Student: A lysine on one of the target's strands meets several antibody residues at once. The target is an SKP1 component POZ domain-containing protein from Carpinus fangiana, and the binder is an antibody Fv.

Target: MSTKSSLKKITLKSSDGEVFKVDKAIALESPTIKHMIKEDCVDNVIYIPNVSSKILAKVIKYCKKHVKAQSTNPEERTSDDDLSAWA

Starting design: VH: QVQLVQSGPEVKKPGASVKVSCKASGYTVTDSVISWVRQAPGQGLEWLGWILFDNGLTNYAQKFQGRVTMTTDTSTSTASMELRSLRSDDTAVYYCARDNGYEEDEGVSILRYRFDPWGQGTLVTVSS VL: DIQMTQSPVSLSASVGDRVTITCRASQSVSKYLNWYQQKPGRAPKLLIYYASSLQTGGPSRFSGRGSETEFSLTISSLQPEDFATYYCQQGLSNPVTFGQGTKLEIK

Tutor: That is Lys21. Numbering is sequential along each chain; residues marked heavy or light are the antibody's, the rest the target's. Nothing here is assayed: structures and binding effects alike are model predictions.

Student: Heavy Tyr102 rests against Lys21. Would you expect heavy Tyr102→Trp to destabilise the complex?

Tutor: No, it is predicted to stabilise it, and becomes the baseline. The larger ring reaches Val19 as well as Lys21, probably burying more nonpolar surface.

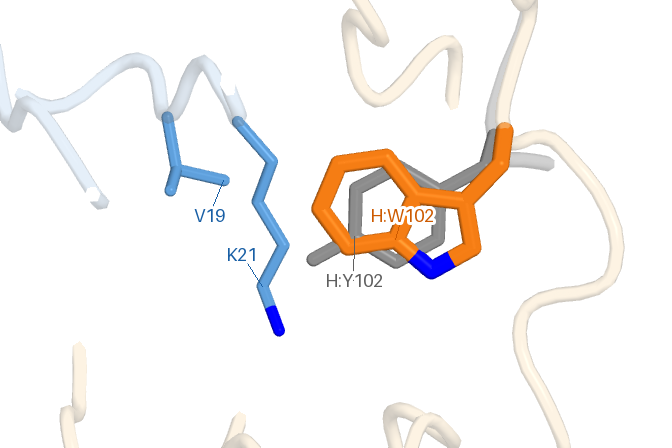
Heavy Tyr102→Trp beside Val19 and Lys21, with the old side chain gray, the new orange and target residues blue. These views use one predicted model apiece and draw its polar contacts as dashes; the text follows the consensus of the predictions, so the two can differ.

Student: Light Asn94 hydrogen-bonds to Glu18 and the Gly17 backbone. Does light Asn94→Tyr favour or disfavour binding?

Tutor: It disfavours predicted binding, so the baseline stands. Only the backbone bond to Glu18 survives, suggesting that this spot suits a compact polar side chain.

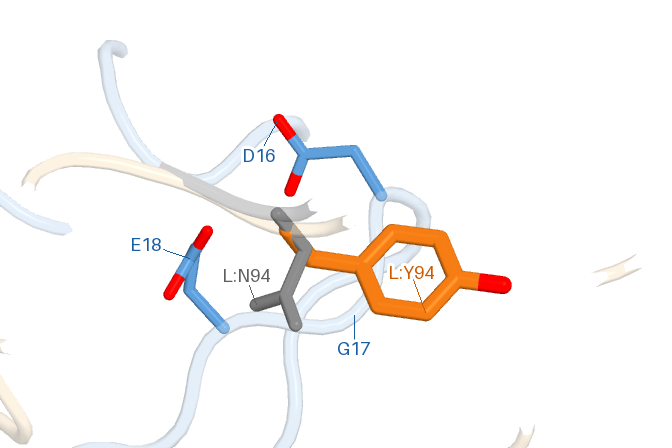
Light Asn94→Tyr near Asp16, Gly17 and Glu18.

Student: Heavy Ile110 lies against Phe20, while heavy Phe115 has no steady target contact. Do heavy Ile110→Arg and Phe115→Tyr make a better or worse binder?

Tutor: A better one, by prediction, and both enter the baseline. Arginine's long stem can cover a ring, and the Phe20 contact persists; heavy Tyr115 stays off the target. Heavy Leu111 loses its backbone bond to Val19, so the contacts hardly explain the gain.

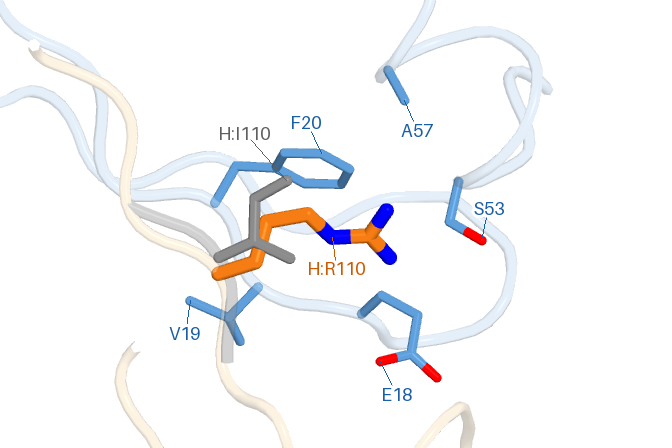
Heavy Ile110→Arg with Glu18, Phe20 and Ser53.

Student: Heavy Asp105 forms a salt bridge and backbone bond with Lys64; heavy Ser109 pairs backbones with Lys21. With heavy Asp105→Gln and Ser109→Trp, would the antibody lose grip?

Tutor: Yes, its modelled grip loosens, and neither is kept. The tryptophan touches Met1, Lys9 and Lys21, but the glutamine leaves Lys64, and salt bridges to Lys9 and Lys68 disappear. Lost charge pairing may outweigh the added packing.

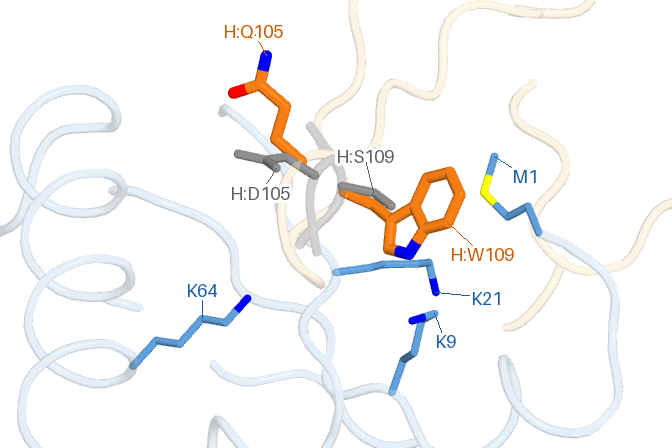
Heavy Asp105→Gln and Ser109→Trp with Met1, Lys9, Lys21 and Lys64.

Student: Heavy Asp99 makes no lasting target contact, and heavy Leu111 now only grazes Glu18 and Val19. Do heavy Asp99→Asn and Leu111→Met impair binding?

Tutor: No, predicted binding improves, and this candidate becomes the baseline. Heavy Met111 lies against Val19 and restores the backbone bond, while heavy Asn99 stays off the target. Flexible methionine may fit the strand better, though either edit could contribute.

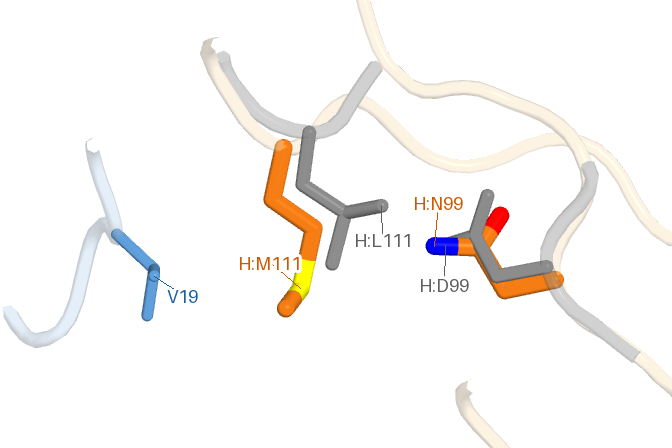
Heavy Leu111→Met and Asp99→Asn, with Val19.

Student: Heavy Trp102 covers Val19 and Lys21, and heavy Met111 holds Val19. Would reverting both, heavy Trp102→Tyr and Met111→Leu, destabilise the complex?

Tutor: Yes, the complex is likely destabilised, so the baseline holds. Both positions keep their contacts, but heavy Asp54 loses its salt bridge to Lys21 and heavy Asp105 releases Lys64. The effect may be indirect, through loop positioning.

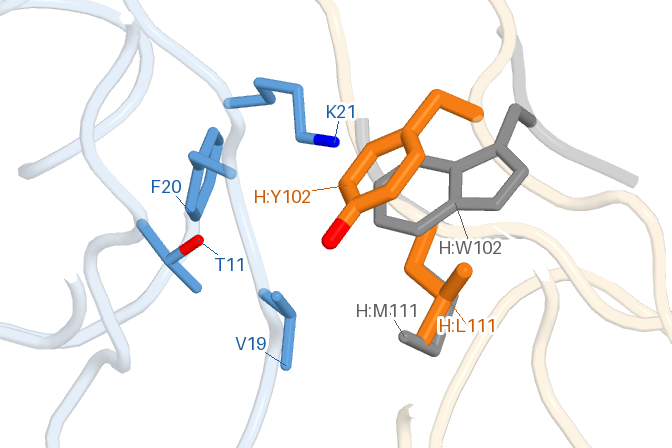
Heavy Trp102→Tyr and Met111→Leu near Val19, Phe20 and Lys21.

Student: Heavy Asn59 brushes Lys13 and Gly17; heavy Gly107 pairs backbones with Asp23. Comment on whether heavy Asn59→Gln with Gly107→Asp favours binding.

Tutor: The pair is predicted to disfavour it and is dropped. The glutamine gains a hydrogen bond to Lys13, but the aspartate sits against Ile26 and the like-charged Asp23. Repulsion may contribute, as may two lost backbone bonds to Lys64.

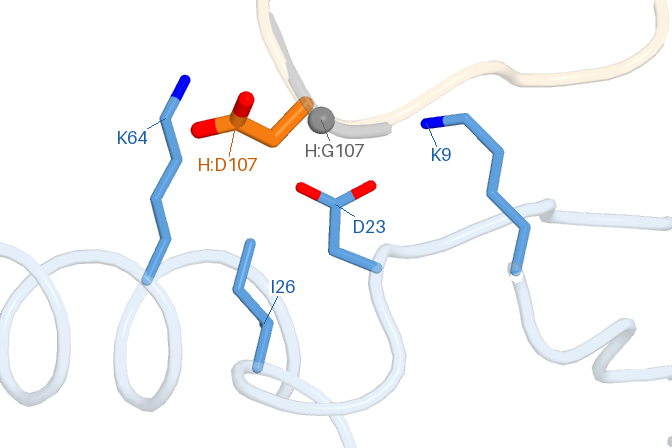
Heavy Gly107→Asp among Lys9, Asp23, Ile26 and Lys64.

Student: Heavy Thr58 bonds to Lys13 through its backbone, and light Ser93 skims Glu18. How would you assess heavy Thr58→Ile with light Ser93→Arg?

Tutor: Predicted binding stays comparable, and the baseline is unchanged. The backbone bond survives with isoleucine, while the arginine forms no salt bridge with Glu18. Neither side chain seems to add much.

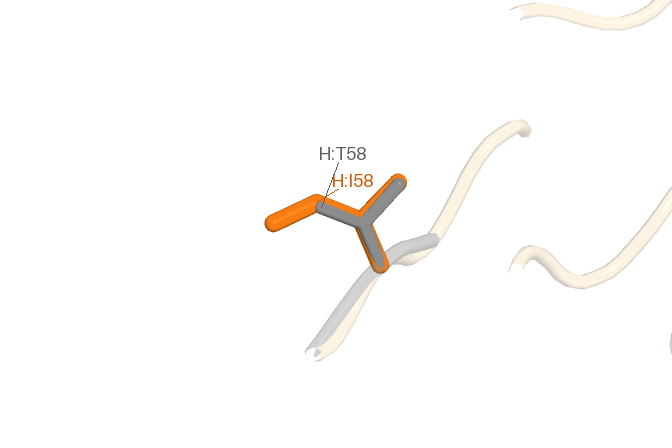
Heavy Thr58→Ile, with no target residue close enough to draw.

Student: Heavy Asn55 touches Val45, and heavy Tyr113 hydrogen-bonds to Glu18. Would heavy Asn55→Ala with Tyr113→Arg loosen the grip?

Tutor: Yes, greatly, in the model; both are discarded. The arginine forms a salt bridge with Glu18, but the alanine scarcely reaches Val45, and backbone bonds to Gly17, Val19 and Lys64 go. One new charge pair apparently cannot offset those losses.

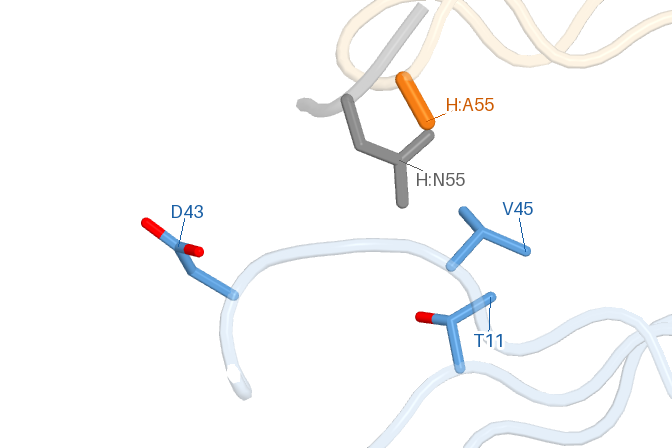
Heavy Asn55→Ala near Thr11, Asp43 and Val45.

Student: Heavy Ser109 still pairs backbones with Lys21. Does heavy Ser109→Ile alone impair binding?

Tutor: Yes, binding is predicted to suffer, so serine stays. Isoleucine keeps the pairing and touches Lys9, but heavy Glu106 loses its backbone bond to Lys64. Branching close to the backbone may shift the loop.

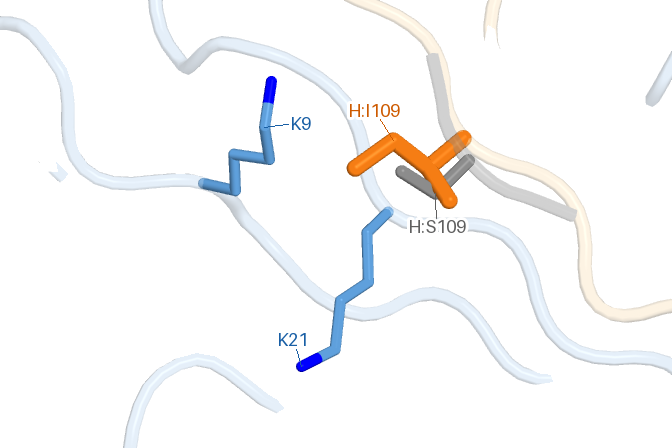
Heavy Ser109→Ile beside Lys9 and Lys21.

Student: Heavy Leu57 nestles against Lys13, Val45 and Tyr47, and heavy Gly107 bonds to Asp23. Would you expect heavy Leu57→Phe with Gly107→Ile to destabilise the complex?

Tutor: Yes, the predicted destabilisation is large, and the baseline remains. The phenylalanine misses Tyr47, and the isoleucine abandons Asp23 for Ile26, Lys61 and Lys64. With heavy Thr58 also releasing Lys13, the added bulk seems to displace the antibody.

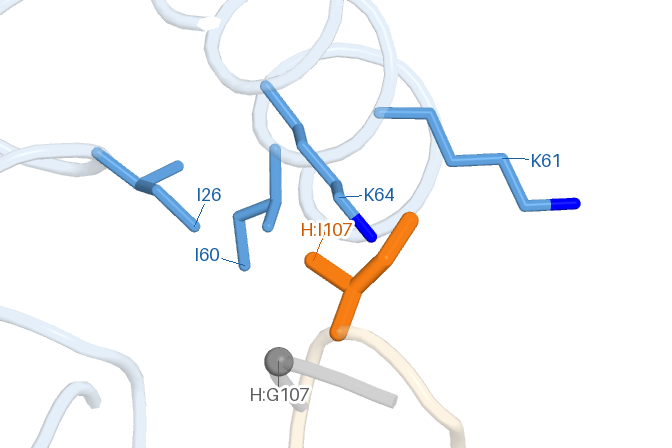
Heavy Gly107→Ile near Ile26, Lys61 and Lys64, with the old binder laid onto the new pose.

Student: Heavy Trp50 leans on Val19, and heavy Ser109 bonds to Lys21. Do heavy Trp50→Val and Ser109→Trp favour or disfavour binding?

Tutor: They do neither, by prediction, so the baseline stays. The valine loses Val19, while the new tryptophan keeps the backbone bond and covers Lys9 and Lys21. Loss and gain may cancel. Bulk can evidently fit here, which casts suspicion on heavy Asp105→Gln in the earlier pair.

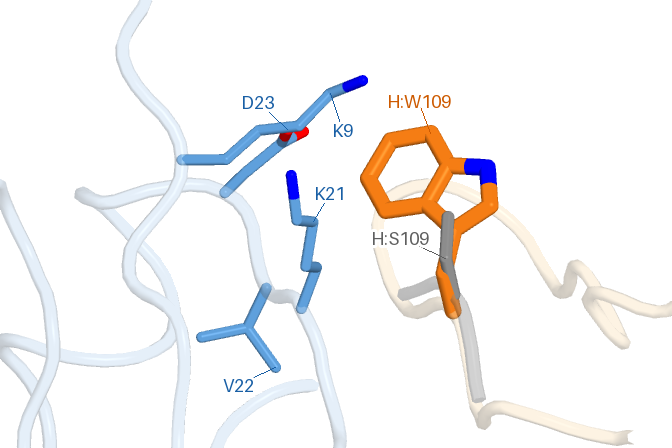
Heavy Ser109→Trp with Lys9, Lys21, Val22 and Asp23.

Student: Heavy Asp31 forms a salt bridge with Lys21, and heavy Arg110 covers Phe20. Do heavy Asp31→Trp and Arg110→Phe give a better or worse binder?

Tutor: A worse one, as modelled, and neither is retained. The rings contact Lys21 and Phe20 respectively, but Lys21 loses its salt bridges to both heavy Asp31 and heavy Asp54. Packing probably substitutes poorly for those charges.

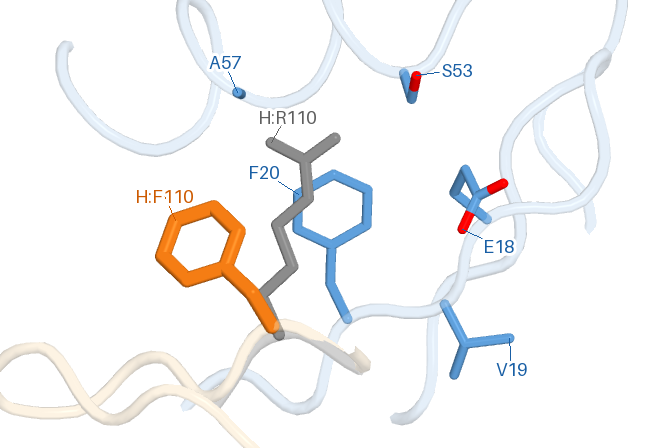
Heavy Arg110→Phe with Glu18, Phe20 and Ala57.

Student: Heavy Gly107 bonds to Asp23, and heavy Tyr113 to Glu18. Would a variant with heavy Gly107→His and Tyr113→Phe lose grip?

Tutor: Yes, its computed grip weakens, leaving the baseline in place. Histidine adds contacts with Asp23 and Ile26, yet two backbone bonds to Lys64 vanish, as in the aspartate candidate. Phenylalanine, lacking the hydroxyl, loses Glu18. Either could be responsible.

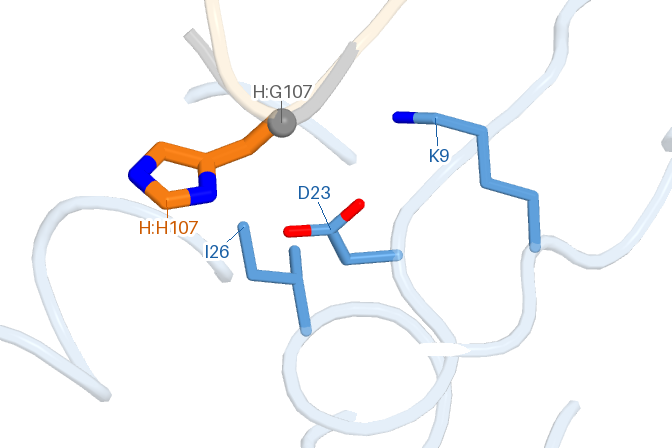
Heavy Gly107→His beside Lys9, Asp23 and Ile26.

Student: Heavy Val108 sits against Val22 and Ile60, and light Asn94 bonds to Gly17 and Glu18. Do heavy Val108→Trp and light Asn94→Ser impair binding?

Tutor: Yes, predicted binding is impaired, and both are dropped. The tryptophan additionally reaches Phe20 and Lys61, but heavy Asp105 loses its backbone bond to Lys64. The serine keeps Glu18 and misses Gly17. Extra packing apparently fails to repay those hydrogen bonds.

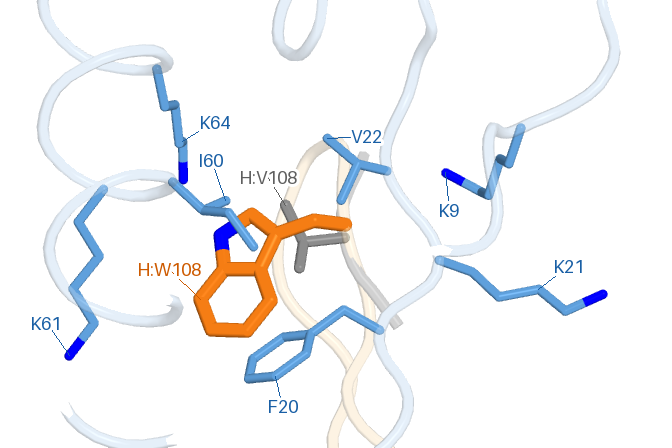
Heavy Val108→Trp among Phe20, Val22, Ile60 and Lys61.

Student: Which design is best overall?

Tutor: The baseline carrying heavy Asp99→Asn, Tyr102→Trp, Ile110→Arg, Leu111→Met and Phe115→Tyr. It is predicted to bind far better than the start, with a confidently modelled interface.

Final design: VH: QVQLVQSGPEVKKPGASVKVSCKASGYTVTDSVISWVRQAPGQGLEWLGWILFDNGLTNYAQKFQGRVTMTTDTSTSTASMELRSLRSDDTAVYYCARNNGWEEDEGVSRMRYRYDPWGQGTLVTVSS VL: DIQMTQSPVSLSASVGDRVTITCRASQSVSKYLNWYQQKPGRAPKLLIYYASSLQTGGPSRFSGRGSETEFSLTISSLQPEDFATYYCQQGLSNPVTFGQGTKLEIK

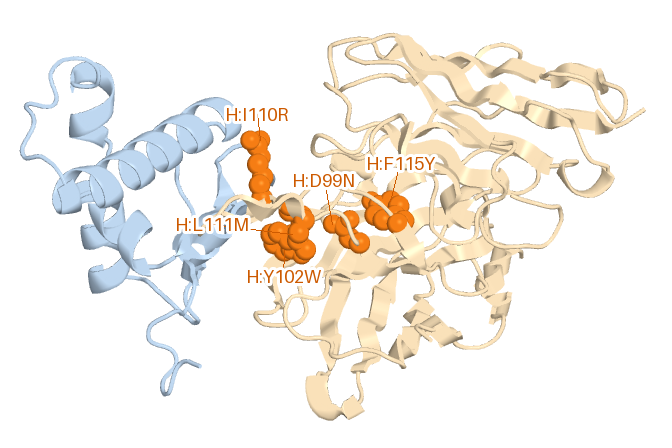
The final complex, with the target pale blue, the binder pale orange and side chains that differ from the start as orange spheres.

Student: What does this target want from a binder?

Tutor: The predictions favour a CDR-H3 that pairs backbones with Val19, Lys21 and Asp23, through heavy Met111, Ser109 and Gly107. Around it they favour nonpolar cover: heavy Trp102 over Val19 and Lys21, the stem of heavy Arg110 on Phe20, and compact heavy Val108 against Val22 and Ile60. In CDR-H2, heavy Asn55 and Leu57 cover Val45, with the leucine also reaching Lys13 and Tyr47.

They also favour acids facing the lysines, heavy Asp31 and Asp54 at Lys21 and heavy Asp105 at Lys64, and hydrogen-bonding side chains at Glu18, namely heavy Tyr113 and light Asn94.

They argue against tyrosine at light 94, isoleucine at heavy 109 and, less certainly because those edits come paired, any replacement of heavy Gly107. Above all, they disfavour gaining contacts at the expense of existing backbone bonds and salt bridges.